Designing a nanobody against a Chitinophaga recombinase family protein

The target was a recombinase family protein from Chitinophaga, possibly a single domain of it. Its site included a helical face, with a hydrophobic middle bordered by charged side chains, and the neighbouring strands and loops.

Target sequence: MKIADLYIRARCDDPARQKLMEQLQEKELEEYCIANNIKIRAKVIDNCSAGNFDRPGWSEYYDRLVSSTVWPDLILFTTWDRFTRNLENFLIVKSNLDRMQITAKAIKTNIFLEAAIRTWRSKEL

Starting nanobody sequence: QVQLQESGGGLVQAGGSLRLSCKASGIPISRYYMTWYRQAPGKERELVALINKAGTSSTVDSVKGRFTISRDNVQNTVYLEMNNLKPEDTAVYYCNAFDERRGIDYWGQGTQVTVSS

Structure prediction before any mutation:
């Protein structure tokens, strides 16, 4: 049975709407985990204020991962733009997580990032 | 030019049903968070229901089990199906499209729903 941590991020200037946006991501991730027999270990929620693109929830979570000897199998999010906005940053994060045997995965296909990942994997072979 | 036009409001007896429509032009609703808000006289506007870009939806607790938000991307229209209406549901209902990436809201003019005892 795989063990996952969930990463949830919404950016909105209406607190009530932001709460529902976060709840929908959580619901989609929970349904995915149930359907795939995945145990949820932790949920990380980044509540970004309007105009602030920092990810304090991720930064704190990542620091705990680096200092820990107990890791999940998966870090799950709904789409890749929840986790990262560019390919170079994604590859650096992915490389570091691979050393911890952690797979970062979007449960919904992001064609841009999927194409980039496939190209990267082809060059390694 | 972006326009959201609500329709389907009216006067209904308590326990009745209404279906609100929000026809959008100038934007494809599939790329936006679509939301229904309502505002009763003398009260602040409150969120009622939200549907995300993937079609997953949620409602606030006060209308849970009674209201359903849905959309038709081909007709570029969002719906709010309201069942078992109560006098406290009386309000002007507003359709909203939210572009999360740019932080931009588009609003309709609203449609009146009046629920009599």
């Amino acid at each position: 049975m795989k063990i996952a941590d969930l990463y949830i991020r919404a950016r909105c200037d209406d607190p009530a709407r932001q709460k529902l946006m976060e709840q929908l991501q959580e619901k989609e991730l929970e349904e995915y985990c149930i359907a795939n027999n995945i145990k949820i270990r932790a949920k990380v929620i980044d509540n970004c204020s309007a105009g602030n693109f920092d990810r304090p929830g991720w930064s704190e979570y990542y620091d705990r991962l680096v200092s820990s000897t107990v890791w999940p199998d998966l870090i799950l999010f709904t789409t890749w733009d929840r986790f990262t906005r560019n390919l170079e940053n994604f590859l650096i994060v992915k490389s570091n997580l691979d050393r911890m045997q952690i797979t970062a995965k979007a449960i919904k296909t992001n064609i841009f990032l999927e194409a980039a990942i496939r190209t990267w994997r082809s060059k390694e072979l | 030019q972006v326009q959201l036009q609500e329709s389907g409001g009216g006067l209904v007896q308590a326990g009745g049903s209404l279906r609100l429509s929000c026809k959008a032009s100038g934007i494809p609703i599939s790329r936006y968070y679509m939301t229904w808000y309502r505002q009763a006289p003398g009260k602040e506007r409150e969120l009622v229901a939200l549907i995300n870009k993937a079609g997953t939806s949620s409602t606030v607790d006060s209308v849970k089990g009674r209201f359903t938000i849905s959309r038709d991307n081909v007709q570029n229209t969002v719906y709010l199906e309201m069942n078992n209406l109560k006098p406290e549901d009386t309000a002007v209902y507003y359709c909203n499209a939210f572009d999360e990436r740019r932080g931009i809201d588009y609003w309709g003019q609203g449609t009146q729903v009046t629920v009599s005892s």

Residues are numbered sequentially along each chain, without an antibody scheme. All structures and outcomes were computed, with each substitution's effect inferred from a modelled interface and never measured. Every round altered the running best, initially the starting nanobody, which was replaced only when outperformed.

Round 1 changed threonine 56 to arginine in CDR2 and aspartate 105 to tryptophan in CDR3, for a large predicted loss. Thr56 had hydrogen-bonded to the target's Glu28, and Asp105 had formed a salt bridge with its Arg17. Tryptophan cannot supply that charge, but the variant had no reliable pose to confirm the cause.

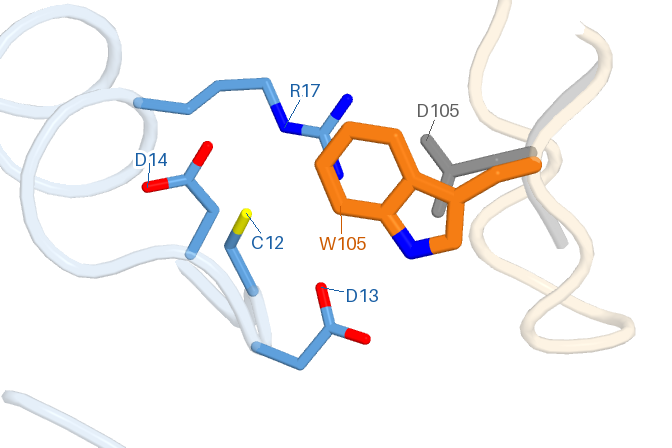
Aspartate 105 to tryptophan, overlaid on the earlier pose near the target's Asp14 and Arg17, with the old side chain gray, the new one orange and target residues blue. Only one of the repeated predictions is pictured each time, with dashes for its possible hydrogen bonds; the discussion ignores those that don't recur across predictions.

Round 2 changed leucine 50 to tyrosine and serine 57 to asparagine, both in CDR2, and was predicted to be severely damaging. Leu50 had rested against the target's Arg17, Leu20 and Leu24, while Ser57 only grazed the site. A bulky ring may have crowded that patch, although the variant could not be placed with confidence.

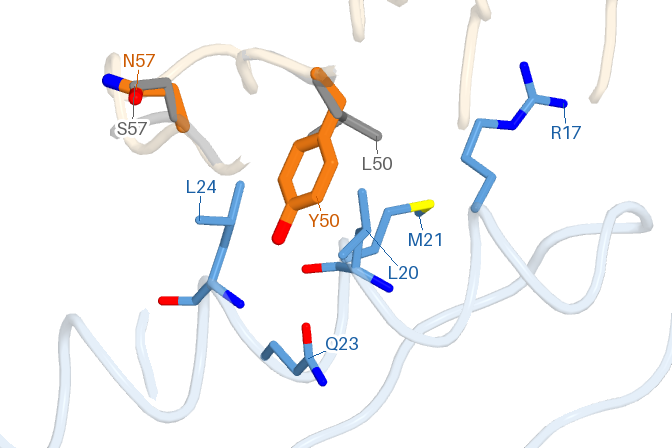
Leucine 50 to tyrosine and serine 57 to asparagine, overlaid on the earlier pose near the target's Leu20 and Leu24.

Round 3 combined leucine 50 to lysine with phenylalanine 98 to tyrosine in CDR3, and greatly underperformed in silico. Phe98 had lain against the target's Cys12, Arg17 and Met21. No dependable pose emerged, but lysine would plausibly have put a positive charge among the target's leucines and beside its Arg17.

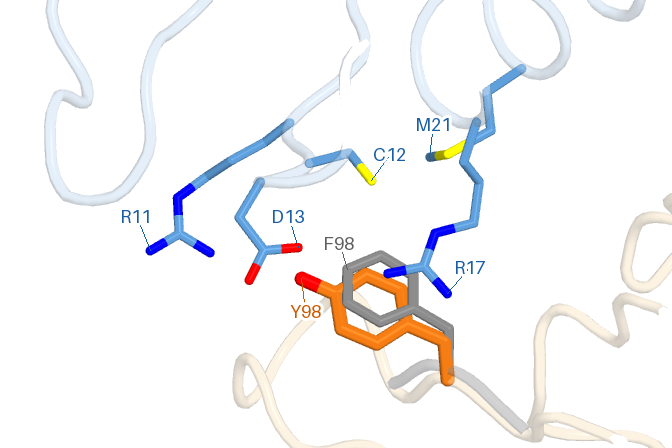
Phenylalanine 98 to tyrosine, overlaid on the earlier pose near the target's Cys12, Arg17 and Met21.

Round 4 paired alanine 54 to serine in CDR2 with phenylalanine 98 to tyrosine, giving a predicted gain and a new running best. Alanine had scarcely reached the target's Glu28 and Lys108, whereas serine hydrogen-bonded to the first and leaned on the second. Tyr98 kept the ring's packing and added a hydrogen bond to the backbone of the target's Arg11. Either could have helped, and the result implicated Lys50 in round 3.

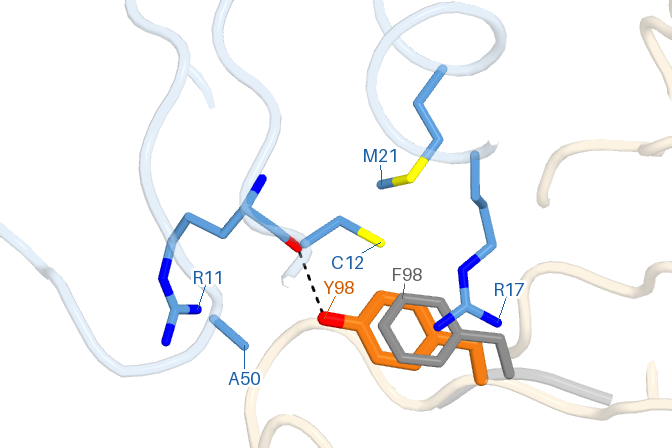
Phenylalanine 98 to tyrosine beside the target's Arg11, Cys12, Arg17 and Met21.

Round 5 changed asparagine 52 to arginine in CDR2, serine 57 to asparagine and aspartate 105 to leucine, producing a large predicted loss. Asn52 had touched the target's Leu24 and hydrogen-bonded to its Glu28. Leucine at 105 could not preserve the salt bridge to the target's Arg17, but with three substitutions and an uncertain pose, the cause stayed open.

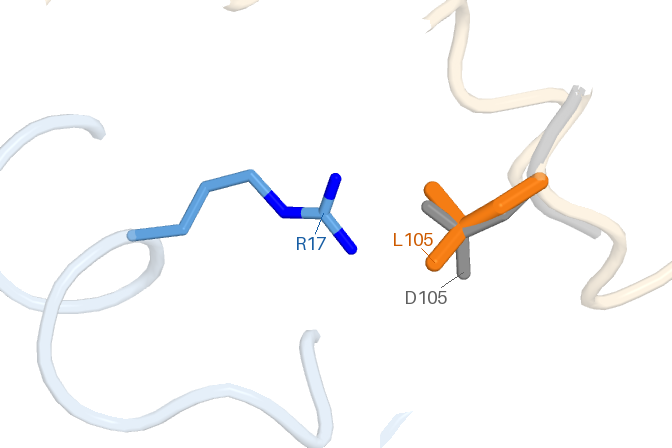
Aspartate 105 to leucine, overlaid on the earlier pose near the target's Arg17.

Round 6 tried asparagine 52 to glutamine with serine 57 to arginine, and underperformed in silico. Gln52 kept asparagine's contacts, and Arg57 remained peripheral. The target's Leu24 lost contact with the binder's Leu50 and met Thr56 instead, a small shift that did not clearly explain the result.

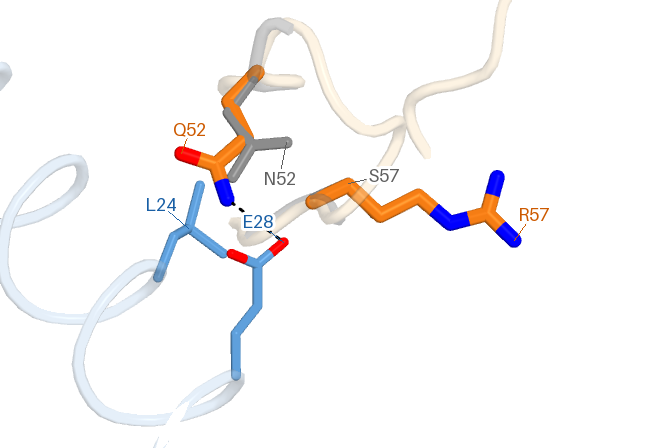
Asparagine 52 to glutamine and serine 57 to arginine, with the target's Leu24 and Glu28.

Round 7 changed tyrosine 98 to asparagine and arginine 101 to aspartate, both in CDR3, and was predicted to be strongly damaging. Asn98 touched only the target's Arg17, giving up Cys12, Met21 and the bond to Arg11. Arg101 had paired with the target's Asp81 while lying near Arg85, also positive. Asp101 reversed this, bridging to Arg82 and Arg85 but facing Asp81. The lost ring seemed the likelier cost.

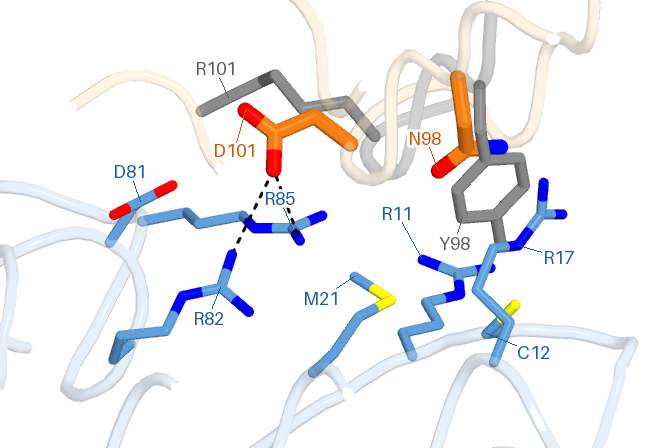
Tyrosine 98 to asparagine and arginine 101 to aspartate, among the target's Cys12, Met21, Asp81, Arg82 and Arg85.

In round 8, tyrosine 98 to leucine and arginine 101 to lysine brought a predicted loss. Leu98 still covered the target's Arg17 and Met21 but missed Cys12 and the Arg11 backbone, and Lys101 lost the salt bridge to Asp81. Hydrophobicity alone may not have replaced a ring's reach, though either substitution could have contributed.

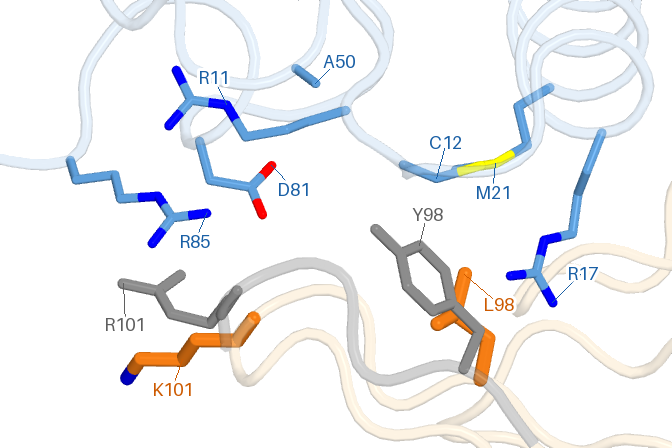
Tyrosine 98 to leucine and arginine 101 to lysine, near the target's Cys12, Met21, Asp81 and Arg85.

Round 9 combined threonine 56 to tyrosine, serine 58 to glycine in CDR2 and arginine 101 to aspartate. It outperformed in silico, and all three were carried forward. Tyr56 traded threonine's hydrogen bond to the target's Glu28 for one to Glu31, and lay along Lys27, Glu28 and Glu31, whose carbon chains can support a ring. Asp101 formed a salt bridge with the target's Arg85. These contacts apparently outweighed the loss of packing on Leu24 by binder positions 50 and 58, and of Asn52's bond to Glu28.

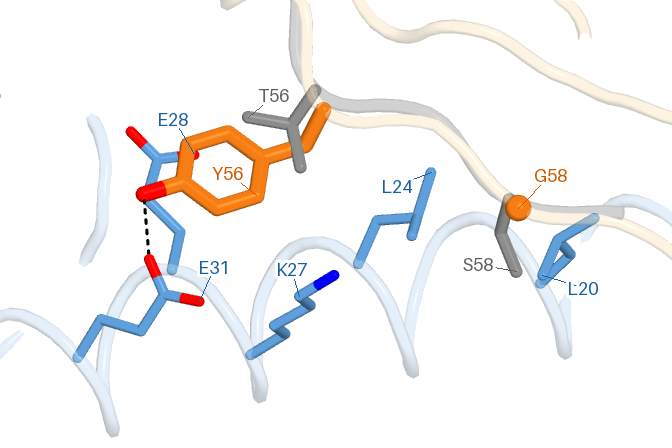
Threonine 56 to tyrosine and serine 58 to glycine, along the target's Leu24, Lys27, Glu28 and Glu31.

Round 10 changed tyrosine 56 to threonine, glycine 58 to serine and aspartate 101 to serine, for a predicted loss. The binder's Thr56 and Asn52 regained their bonds to the target's Glu28, and Ser58 met Leu24 again. However, the Glu31 contact and the Arg85 salt bridge disappeared, suggesting that one or both mattered more.

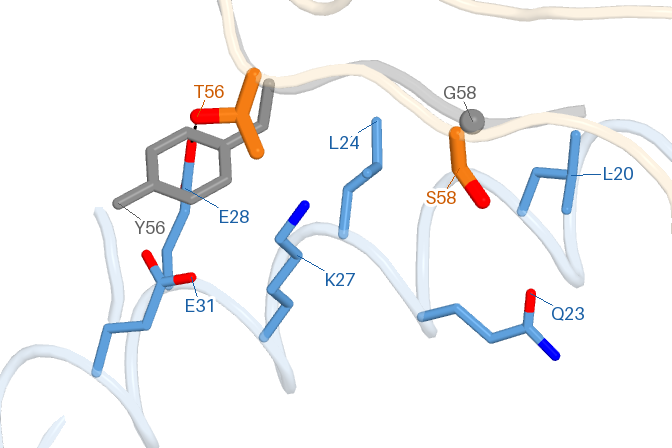
Tyrosine 56 to threonine and glycine 58 to serine, along the target's Leu24, Glu28 and Glu31.

Round 11 changed arginine 31 to leucine in CDR1, which was predicted to be tolerated, leaving the running best unchanged. Neither side chain made lasting contact with the target, probably explaining why charge mattered little there.

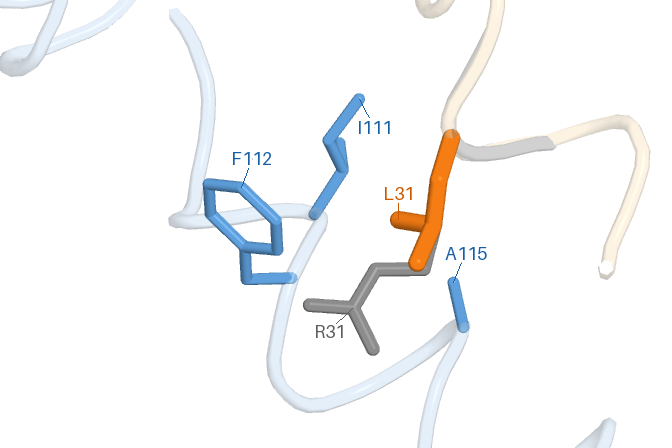
Arginine 31 to leucine, with the old binder overlaid on the new pose and the target's Ile111, Phe112 and Ala115 shown.

Round 12 changed tyrosine 33 to valine in CDR1, leucine 50 to histidine and aspartate 101 to tyrosine, and underperformed badly in silico. Val33 lost the ring's contact with the target's Met21, His50 brought polarity to the patch at Leu20 and Met21, and Tyr101 touched Arg85 without a salt bridge. The binder's Glu100 also lost its hold on Arg11. Any of these could have contributed.

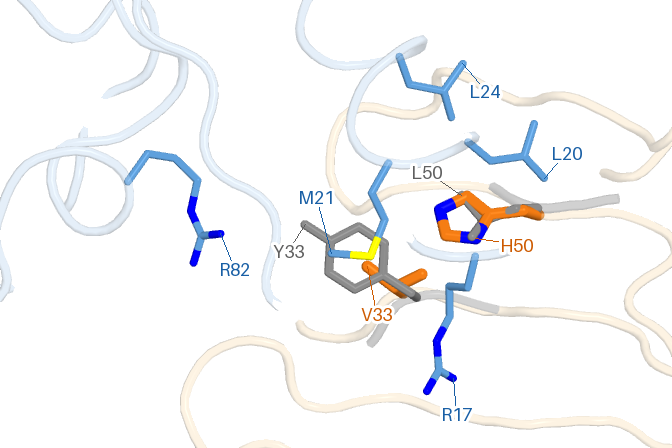
Tyrosine 33 to valine and leucine 50 to histidine, facing the target's Arg17, Leu20 and Met21.

Round 13 changed tyrosine 98 to phenylalanine and was predicted to be neutral, so tyrosine stayed. Phe98 lacked the bond to the target's Arg11 backbone but kept the packing and also reached the target's Ala50. The ring thus seemed more important than its hydroxyl, hinting that Ser54 had supplied the gain in round 4.

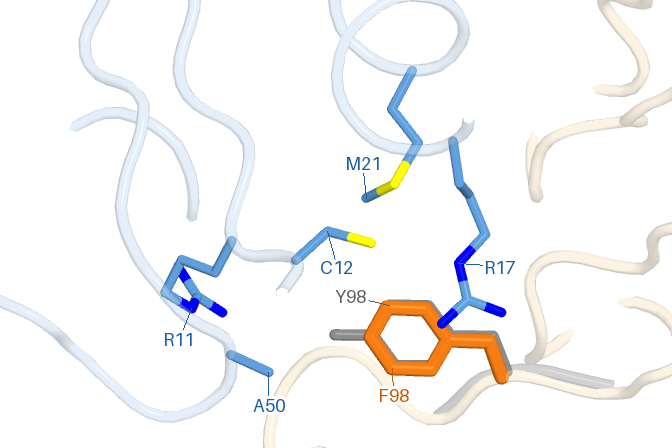
Tyrosine 98 to phenylalanine beside the target's Arg11, Cys12, Met21 and Ala50.

Round 14 changed asparagine 52 to leucine, which was predicted to be advantageous and was carried forward. Asn52 had been touching only the target's Leu24, whereas leucine packed against Met21, Leu24 and Gln25. The binder's Leu50 gained Met21 and Leu24, and Tyr33 hydrogen-bonded to Arg82, although Tyr98 and Glu100 left Met21. Replacing an amide that had lost its bonding partner probably completed a hydrophobic cluster.

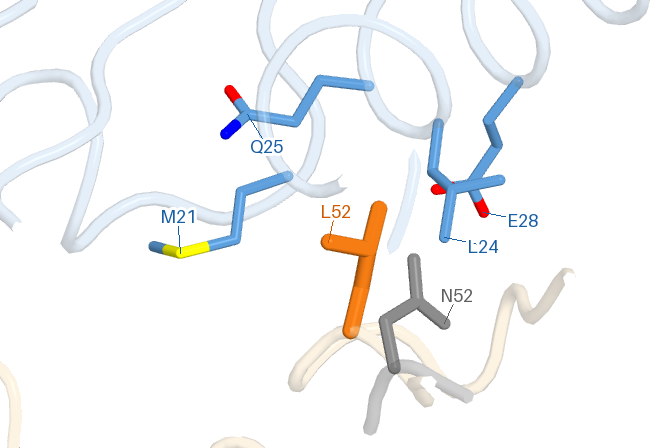
Asparagine 52 to leucine against the target's Met21, Leu24 and Gln25.

Round 15 changed threonine 35 to glycine in CDR1, leucine 50 to valine and tyrosine 56 to aspartate, with a large predicted loss. Thr35 had only brushed the target's Arg17. The shorter Val50 retained just Leu20, and Asp56 gave up the ring's contacts while placing a negative charge near Glu28. Poorer packing and repulsion were both plausible causes.

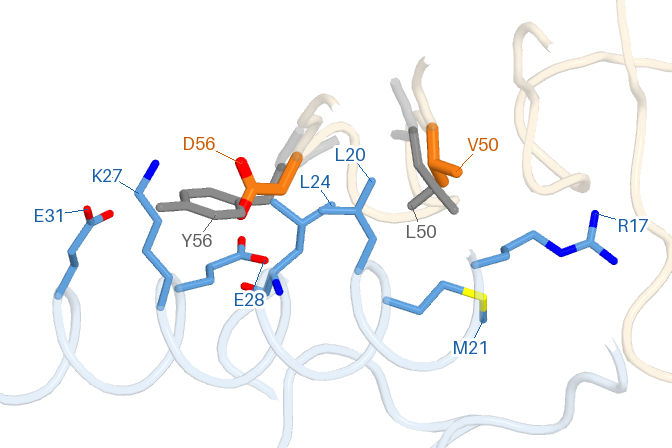
Leucine 50 to valine and tyrosine 56 to aspartate, facing the target's Leu20, Leu24 and Glu28.

In round 16, serine 54 to threonine was predicted to be tolerated, with no clear gain, so serine remained. Threonine kept the hydrogen bond to the target's Glu28 and the contact with Lys108, and its extra packing on Glu28 apparently added little.

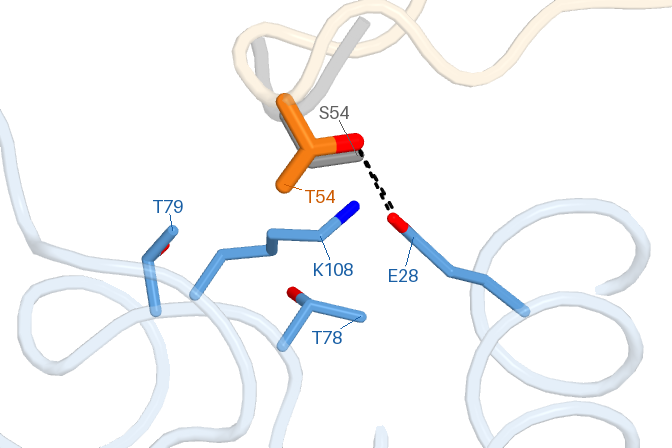
Serine 54 to threonine near the target's Glu28 and Lys108.

Round 17 changed asparagine 96 to glutamate, glutamate 100 to glutamine and aspartate 101 to methionine, all in CDR3, and was predicted to be heavily damaging. Glu96 turned a hydrogen bond with the target's Arg17 into a salt bridge. However, Gln100 reduced the Arg82 salt bridge to a hydrogen bond, Met101 lost bridges to Arg11 and Arg85, and binder positions 98 and 100 released the Arg11 backbone. Removing two acids from this basic patch probably outweighed the new pairing.

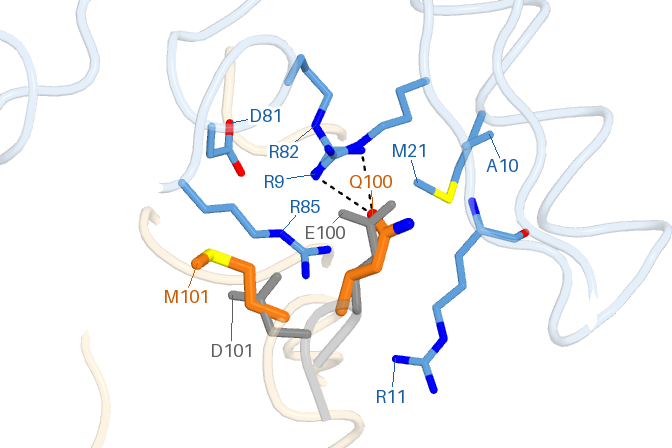
Glutamate 100 to glutamine and aspartate 101 to methionine, among the target's Arg11, Arg82 and Arg85.

The best design overall came from round 14, carrying Leu52, Ser54, Tyr56, Gly58, Tyr98 and Asp101. It far outperformed the start in silico, with a confidently predicted interface.

Final nanobody sequence: QVQLQESGGGLVQAGGSLRLSCKASGIPISRYYMTWYRQAPGKERELVALILKSGYSGTVDSVKGRFTISRDNVQNTVYLEMNNLKPEDTAVYYCNAYDEDRGIDYWGQGTQVTVSS

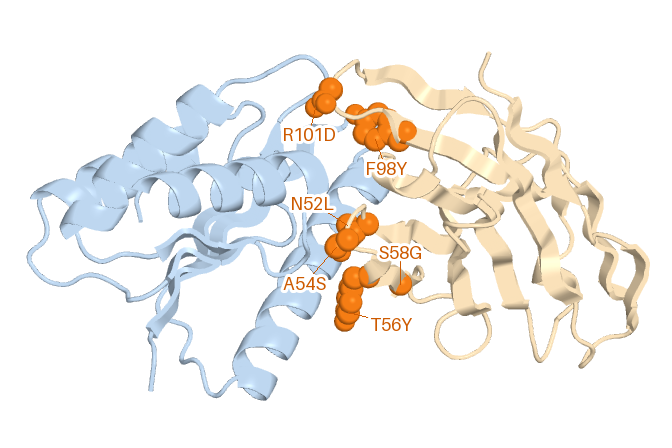
The final complex, with the target pale blue, the binder pale orange and side chains that differ from the start as orange spheres.

The predictions favored covering the target's Leu20, Met21 and Leu24 with leucines at binder positions 50 and 52, supported by Tyr33 and the framework's Leu47. They favored an aromatic ring at 98 against Cys12 and Arg17, a small hydroxyl side chain at 54 for Glu28, and tyrosine at 56 reaching Glu31. Acids at 100, 101 and 105 complemented the target's Arg11, Arg17, Arg82 and Arg85.

Designs fared worse when they replaced Leu50, removed the ring at 33 or 98, put a charge at 56 or neutralized those CDR3 acids. These warnings all came from combined substitutions, so they are less certain than the isolated predicted gain from leucine at 52.